User: What surface does this nanobody cover on its target, an RpiB/LacA/LacB family sugar-phosphate isomerase?

Target: MNHKPPIFIGADHAGWELKQAIKKYFFDSGYDVTDFGNLDLDPNDDYPDFALAVAQNVAAVENARGFLFCGSAQGMVMCANKVKGIRAALGWSINAARSSRRHNDANILCLPARDLALSLARQIVDLWLFTPKSSEERHARRVQKIAEYEAQQTN

Starting nanobody: EVQLVESGGRLVRTGGSLRLSCAASGFTSNIAAVGWFRQAPGKEREVVAAIVQAGGYTWHADFVKGRFTISRDNAKNTVYLQMNSLKPEDTAVYYCAALESGGKIRASQVDYWGQGTQVTVSS

Modelled complex:
Amino acid sequence: MNHKPPIFIGADHAGWELKQAIKKYFFDSGYDVTDFGNLDLDPNDDYPDFALAVAQNVAAVENARGFLFCGSAQGMVMCANKVKGIRAALGWSINAARSSRRHNDANILCLPARDLALSLARQIVDLWLFTPKSSEERHARRVQKIAEYEAQQTN
Amino acid sequence: EVQLVESGGRLVRTGGSLRLSCAASGFTSNIAAVGWFRQAPGKEREVVAAIVQAGGYTWHADFVKGRFTISRDNAKNTVYLQMNSLKPEDTAVYYCAALESGGKIRASQVDYWGQGTQVTVSS
Repeated sequence: MNHKPPIFIGADHAGWELKQAIKKYFFDSGYDVTDFGNLDLDPNDDYPDFALAVAQNVAAVENARGFLFCGSAQGMVMCANKVKGIRAALGWSINAARSSRRHNDANILCLPARDLALSLARQIVDLWLFTPKSSEERHARRVQKIAEYEAQQTN
Repeated sequence: EVQLVESGGRLVRTGGSLRLSCAASGFTSNIAAVGWFRQAPGKEREVVAAIVQAGGYTWHADFVKGRFTISRDNAKNTVYLQMNSLKPEDTAVYYCAALESGGKIRASQVDYWGQGTQVTVSS
């Protein structure tokens, strides 16, 4: 029996349509999905509101995975990575997504809606969810250095 | 200073219901999650349910799903655990807990504990 992680998603207006399509895909595939918005299309919204909600929940919930959608996804990556325990990666290609799991133990994938057709985005999301992290010591060592730096940040 | 004060623990019969309350004070924006843990005699503390502050996501352990519900009243700074269909194995000290950013909802990473409230479920 496949274990399906809790999934948290969010998007600003530029990623909203892709989020809705991927949300339906996850629902149809039997995932437990929580959508932190935006729930409606609002051209005046601000991506940090969604990035932080998703990131804070992924950071707190055991085994959770997050997906963030916006135009270039650059701001989503930057913002999510401000939350302790988060390793957010840009998922602009199949190879980028695979590497983010294999090498970097990423727990949030940010998808650039302006650059991805829906069919490619679904392939990226599926590959990313099923790609385990590498067991190689060098990758774990490098990720641990990030965790150690985060632990030194009080408050 | 963060303070968590539990109340509501008592003796109840199997099949009964009980609501626990946790009055919280002194929270900063650094508090990421609040929840309920329990510790039965001779056992380790285990998470029962939690609310993540951002977005209000709730999580419940499998052994209480369908029976217990965590909720929050922001106006009163109070977190509740509604416990239904109680069983003798639910007998434990129940603790309110708060977790700062950067940790997972698990006992070893809780930053603040309440004093605990005893729940006893009789046959």

Model: It covers a target helix around Q56 to A60, the following loop at V61 and E62, and strand residues F8 and T34. CDR2 lies against the helix and strands, while CDR3 meets the helix end and loop. Numbering is sequential along each chain. All structures and binding effects here are computed from models rather than measured.

User: Nanobody G102, in CDR3, only grazes target K84. Does G102D hurt or help binding?

Model: It is predicted to hurt badly, and no reliable pose emerges. Aspartate might seem to suit a nearby lysine, but this position may need glycine's small size or backbone freedom.

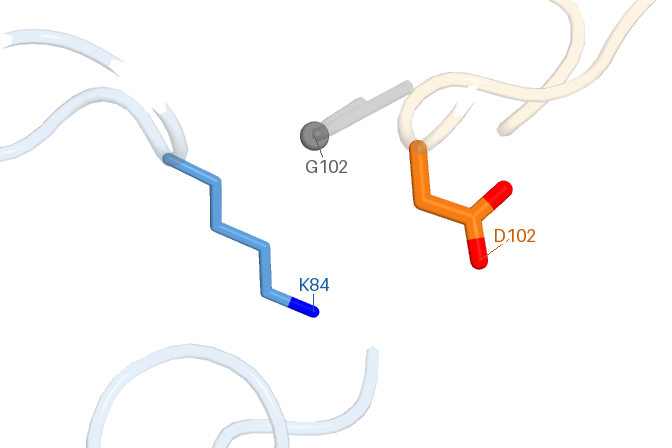
G102D near target K84, with the old residue gray, the new one orange and target residues blue. The close-ups each come from a single predicted structure, whose polar contacts are dashed; the text counts only contacts that most of the models share.

User: Does G102L, at the same glycine beside target K84, sacrifice binding strength?

Model: Yes, predicted strength falls sharply, again without a dependable pose. Charged and hydrophobic replacements both lose, suggesting that glycine itself matters.

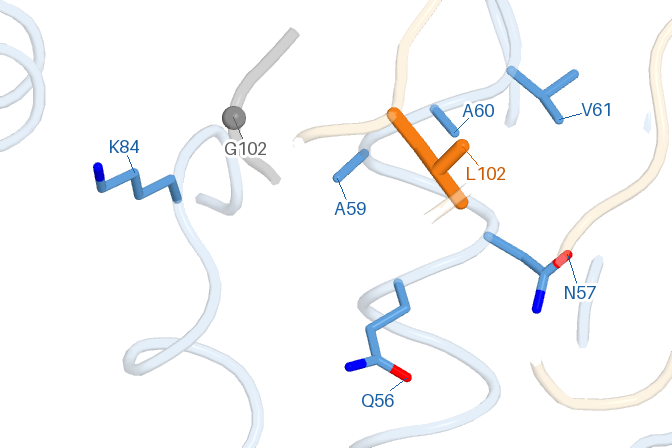
G102L laid onto the earlier pose, with target residues including A59, A60 and K84.

User: Nanobody V52, in CDR2, rests against target N57 and A60. Would V52I be a stronger or weaker candidate?

Model: Weaker, the prediction suggests. Its placement is uncertain, but an extra methyl group may crowd the helix.

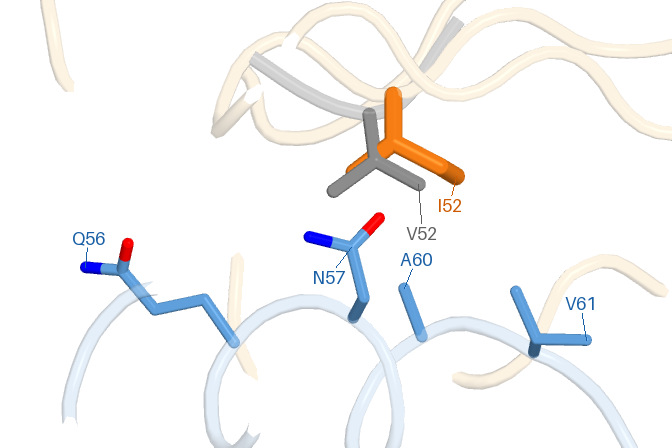
V52I with target Q56, N57, A60 and V61.

User: Nanobody I105, in CDR3, lies against target A60, and their backbones share a hydrogen bond. Would you call I105M a stronger or weaker binder?

Model: Weaker, as modelled, with no trustworthy pose. Flexible methionine may support the backbone pairing less well than beta-branched isoleucine.

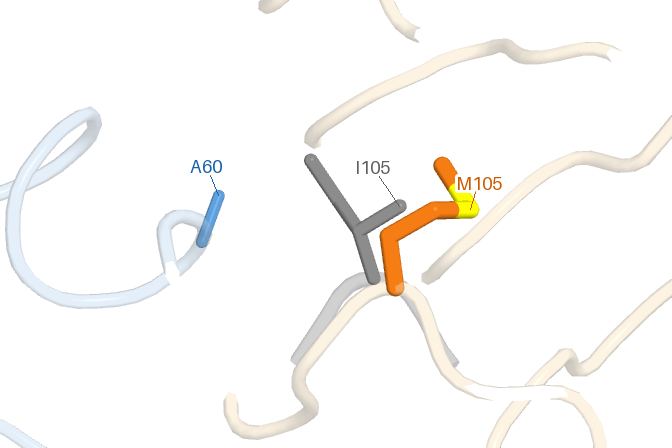
I105M beside target A60.

User: Nanobody G103, in CDR3, just brushes target A59 and A60. Does G103R weaken or strengthen binding?

Model: It strengthens predicted binding, and this design becomes the baseline. Arginine makes equally marginal contact with those alanines, so the contacts do not explain the gain.

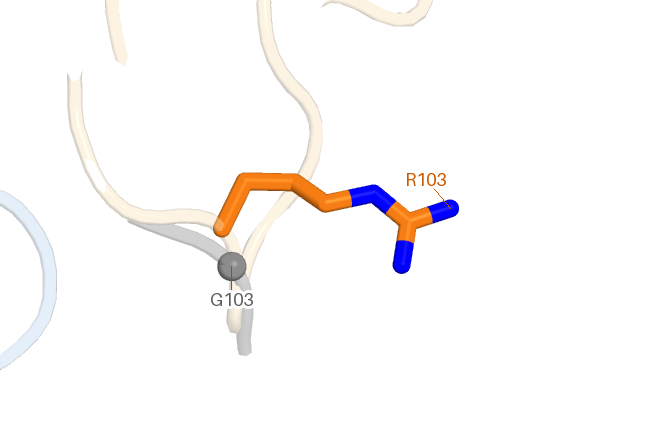
G103R, with no target residue close enough to be drawn.

User: Nanobody Y57, in CDR2, covers target F8, T34 and V61. On the G103R baseline, does Y57L hurt or help?

Model: It hurts predicted binding greatly, leaving no clear pose. Leucine is hydrophobic, but probably cannot span this patch as a flat ring does.

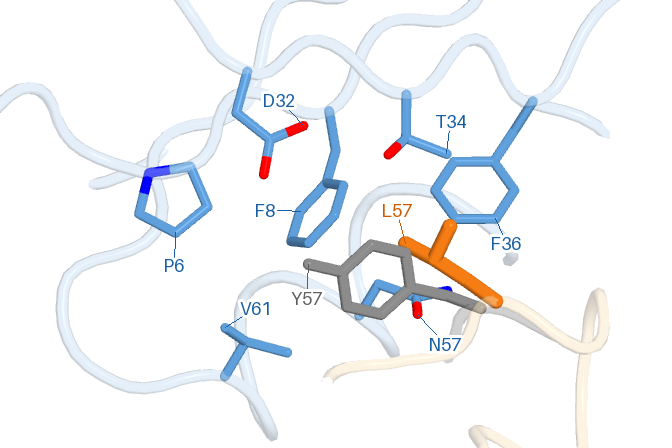
Y57L laid onto the earlier pose, with target residues including F8, T34 and V61.

User: Nanobody A54, in CDR2, touches target Q56 and hydrogen-bonds through its backbone to target N57. Does A54W sacrifice strength?

Model: Yes, a large loss is predicted. Tryptophan contacts target L52, A53 and Q56, and nanobody Y57 gains contact with target N57. However, position 54 loses its hydrogen bond, nanobody V52 leaves target A60, and nanobody K104 loses its bond to the target V61 backbone. The bulky ring seems to shift the nanobody at the expense of existing contacts.

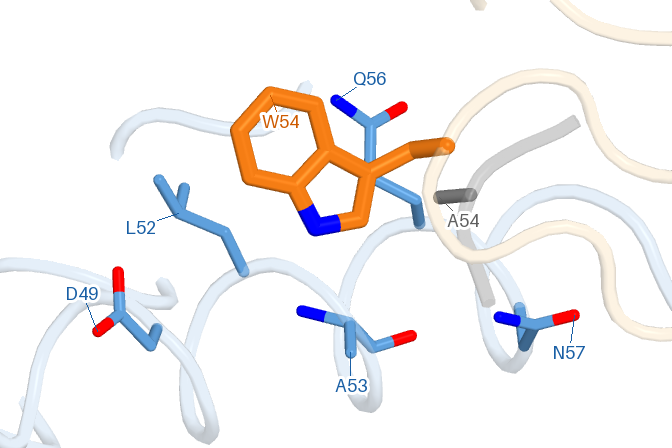
A54W with target D49, L52, A53, Q56 and N57.

User: Back at nanobody I105, which pairs with target A60, would I105F be a stronger or weaker candidate?

Model: Far weaker, by the prediction. No convincing pose is found; perhaps the ring is too large to let the two backbones meet.

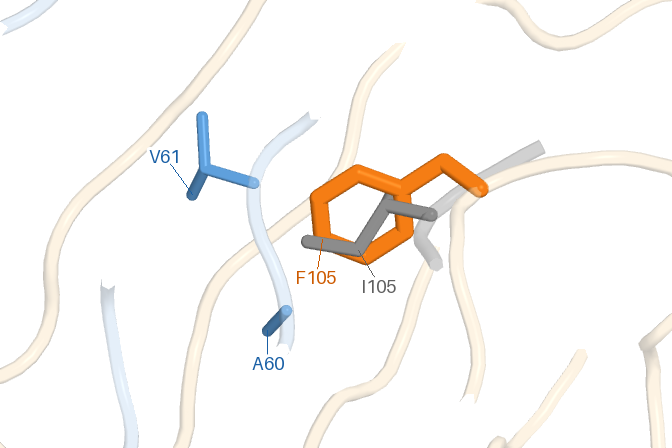
I105F with target A60 and V61.

User: The baseline's R103 scarcely reaches target A59 and A60. Would R103F make a stronger or weaker binder?

Model: A much weaker one is expected, with its pose unresolved. The position may accommodate a flexible, charged side chain more readily than a rigid, hydrophobic one.

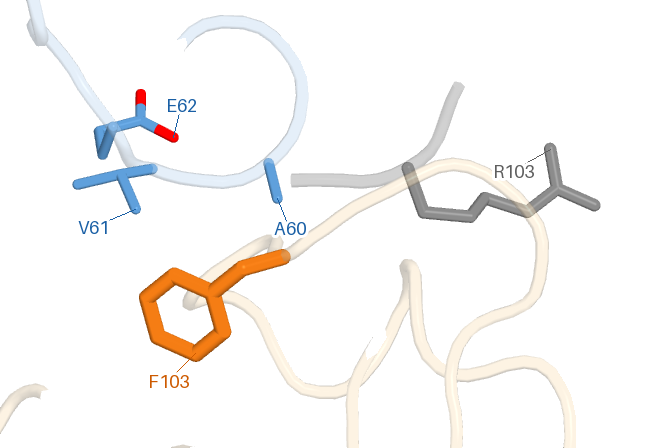
R103F laid onto the earlier pose, with target A60, V61 and E62.

User: Does Y57R, replacing the nanobody's ring over target F8, T34 and V61, weaken or strengthen binding?

Model: It weakens computed binding severely, and the design cannot be placed reliably. Putting a charge on this largely nonpolar patch is probably costly, as is losing the ring.

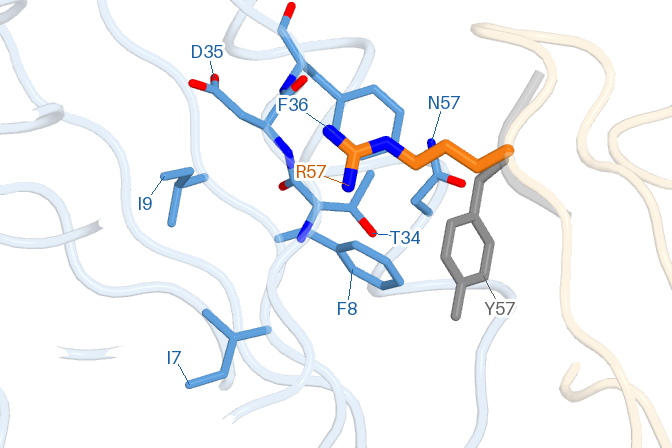
Y57R laid onto the earlier pose, with target residues including F8, T34 and F36.

User: At that same tyrosine on target F8, T34 and V61, does Y57F hurt or help?

Model: It hurts in the prediction, though less than leucine or arginine. Phenylalanine keeps those contacts, which suggests the ring does much of the work. The hydroxyl apparently contributes too, but the contacts do not show how.

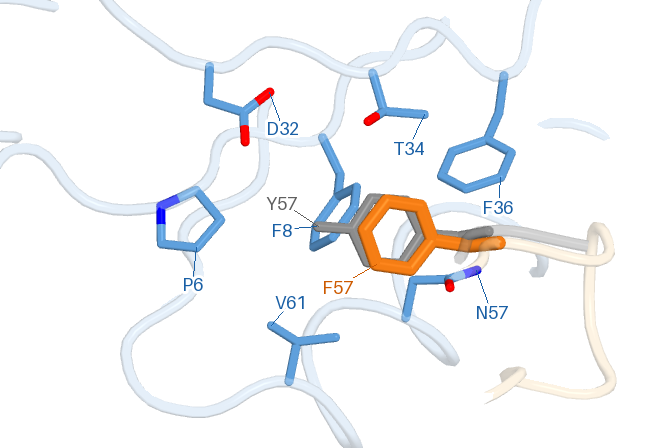
Y57F with target residues including F8, D32, T34 and V61.

User: Nanobody K104, in CDR3, hydrogen-bonds to the backbone of target V58, A59 and V61, and leans on target A59 and E62. Does K104E sacrifice strength?

Model: Yes, modelled strength drops steeply, with no credible pose. Lysine likely caps the helix by donating hydrogen bonds to exposed carbonyls. Glutamate cannot do that, and may also repel target E62.

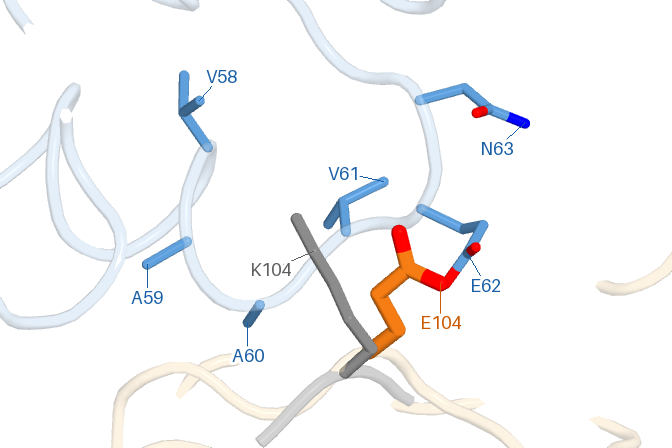
K104E laid onto the earlier pose, with target V58 through N63.

User: Nanobody S101, in CDR3, makes faint contact with target K84. Would S101D be a stronger or weaker candidate?

Model: Weaker, it seems from the model, even though aspartate forms a hydrogen bond to target N155. That bond may not repay the cost of drawing a charged group partly out of water.

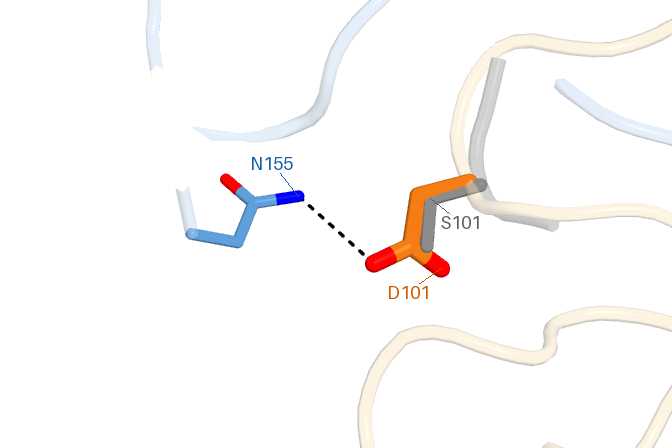
S101D beside target N155.

User: If Y57I replaced the nanobody tyrosine lying on target F8, T34 and V61, would the binder be stronger or weaker?

Model: Far weaker, as predicted, and its pose is uncertain. As with leucine, hydrophobicity alone appears unable to replace an aromatic face.

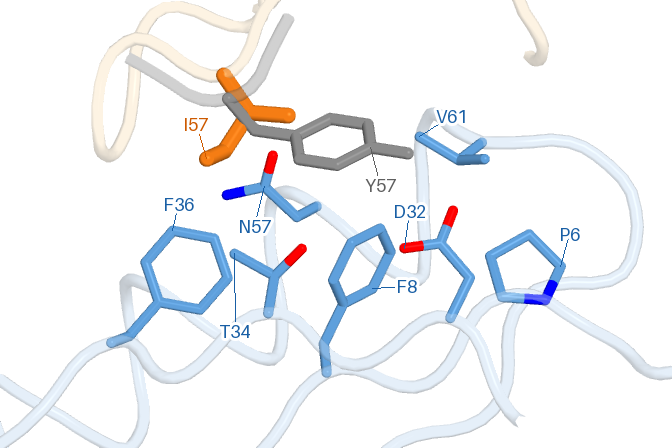
Y57I with target residues including F8, T34 and V61.

User: Nanobody G55, in CDR2, lightly brushes target F36. Does G55T weaken or strengthen binding?

Model: It strengthens predicted binding and joins G103R in the baseline. Threonine nestles against target F36, A53 and N57, and hydrogen-bonds to that asparagine. Nanobody V52 loses contact with target A60, and nanobody A54 loses its backbone bond to target N57. Filling this space with a small, partly polar side chain apparently outweighs those losses.

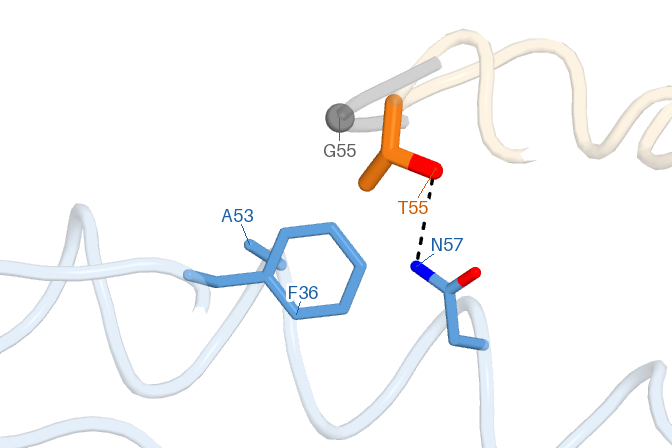
G55T with target F36, A53 and N57.

User: In this baseline, nanobody I105 keeps its packing and backbone bond with target A60. Does I105L hurt or help?

Model: It is predicted to hurt badly, with no reliable pose. Leucine matches isoleucine in size, so branching next to the backbone may be what counts, a feature methionine and phenylalanine also lack.

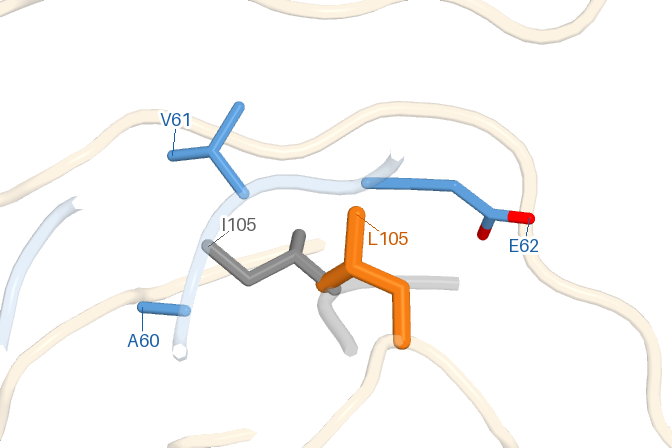
I105L with target A60, V61 and E62.

User: Which design ranks best overall?

Model: G55T/G103R, whose predicted binding is far better than the starting nanobody's. Confidence in its modelled interface is moderate.

Its sequence is: EVQLVESGGRLVRTGGSLRLSCAASGFTSNIAAVGWFRQAPGKEREVVAAIVQATGYTWHADFVKGRFTISRDNAKNTVYLQMNSLKPEDTAVYYCAALESGRKIRASQVDYWGQGTQVTVSS

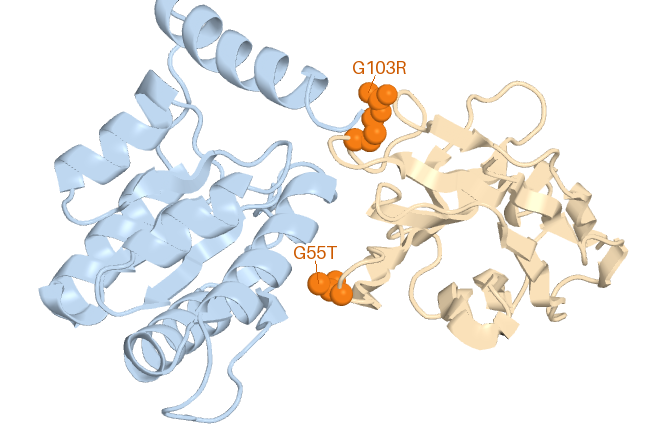
The whole G55T/G103R complex, with the target pale blue, the nanobody pale orange and the substituted side chains as orange spheres.

User: What does this target want from a binder?

Model: In the nanobody's CDR2, the predictions favor an aromatic ring at 57, preferably tyrosine, over target F8, T34 and V61. Along the helix they favor compact nanobody residues: valine at 52, alanine at 54, and threonine at 55, which both packs against target N57 and hydrogen-bonds to it.

In CDR3, they favor glycine at 102, arginine at 103, lysine at 104 to bond with the target backbone at the helix end, and isoleucine at 105 against target A60. The best design also has a salt bridge from nanobody R106 to target E62 and a hydrogen bond from nanobody N30 to target N155, though no substitution tests either.

The predictions disfavor extra bulk at nanobody positions 52 and 54, losing the ring at 57, acidic residues at 101, 102 and 104, leucine at 102, and phenylalanine at 103. At 105, even other hydrophobic side chains fare worse, so shape seems to matter as much as chemical class.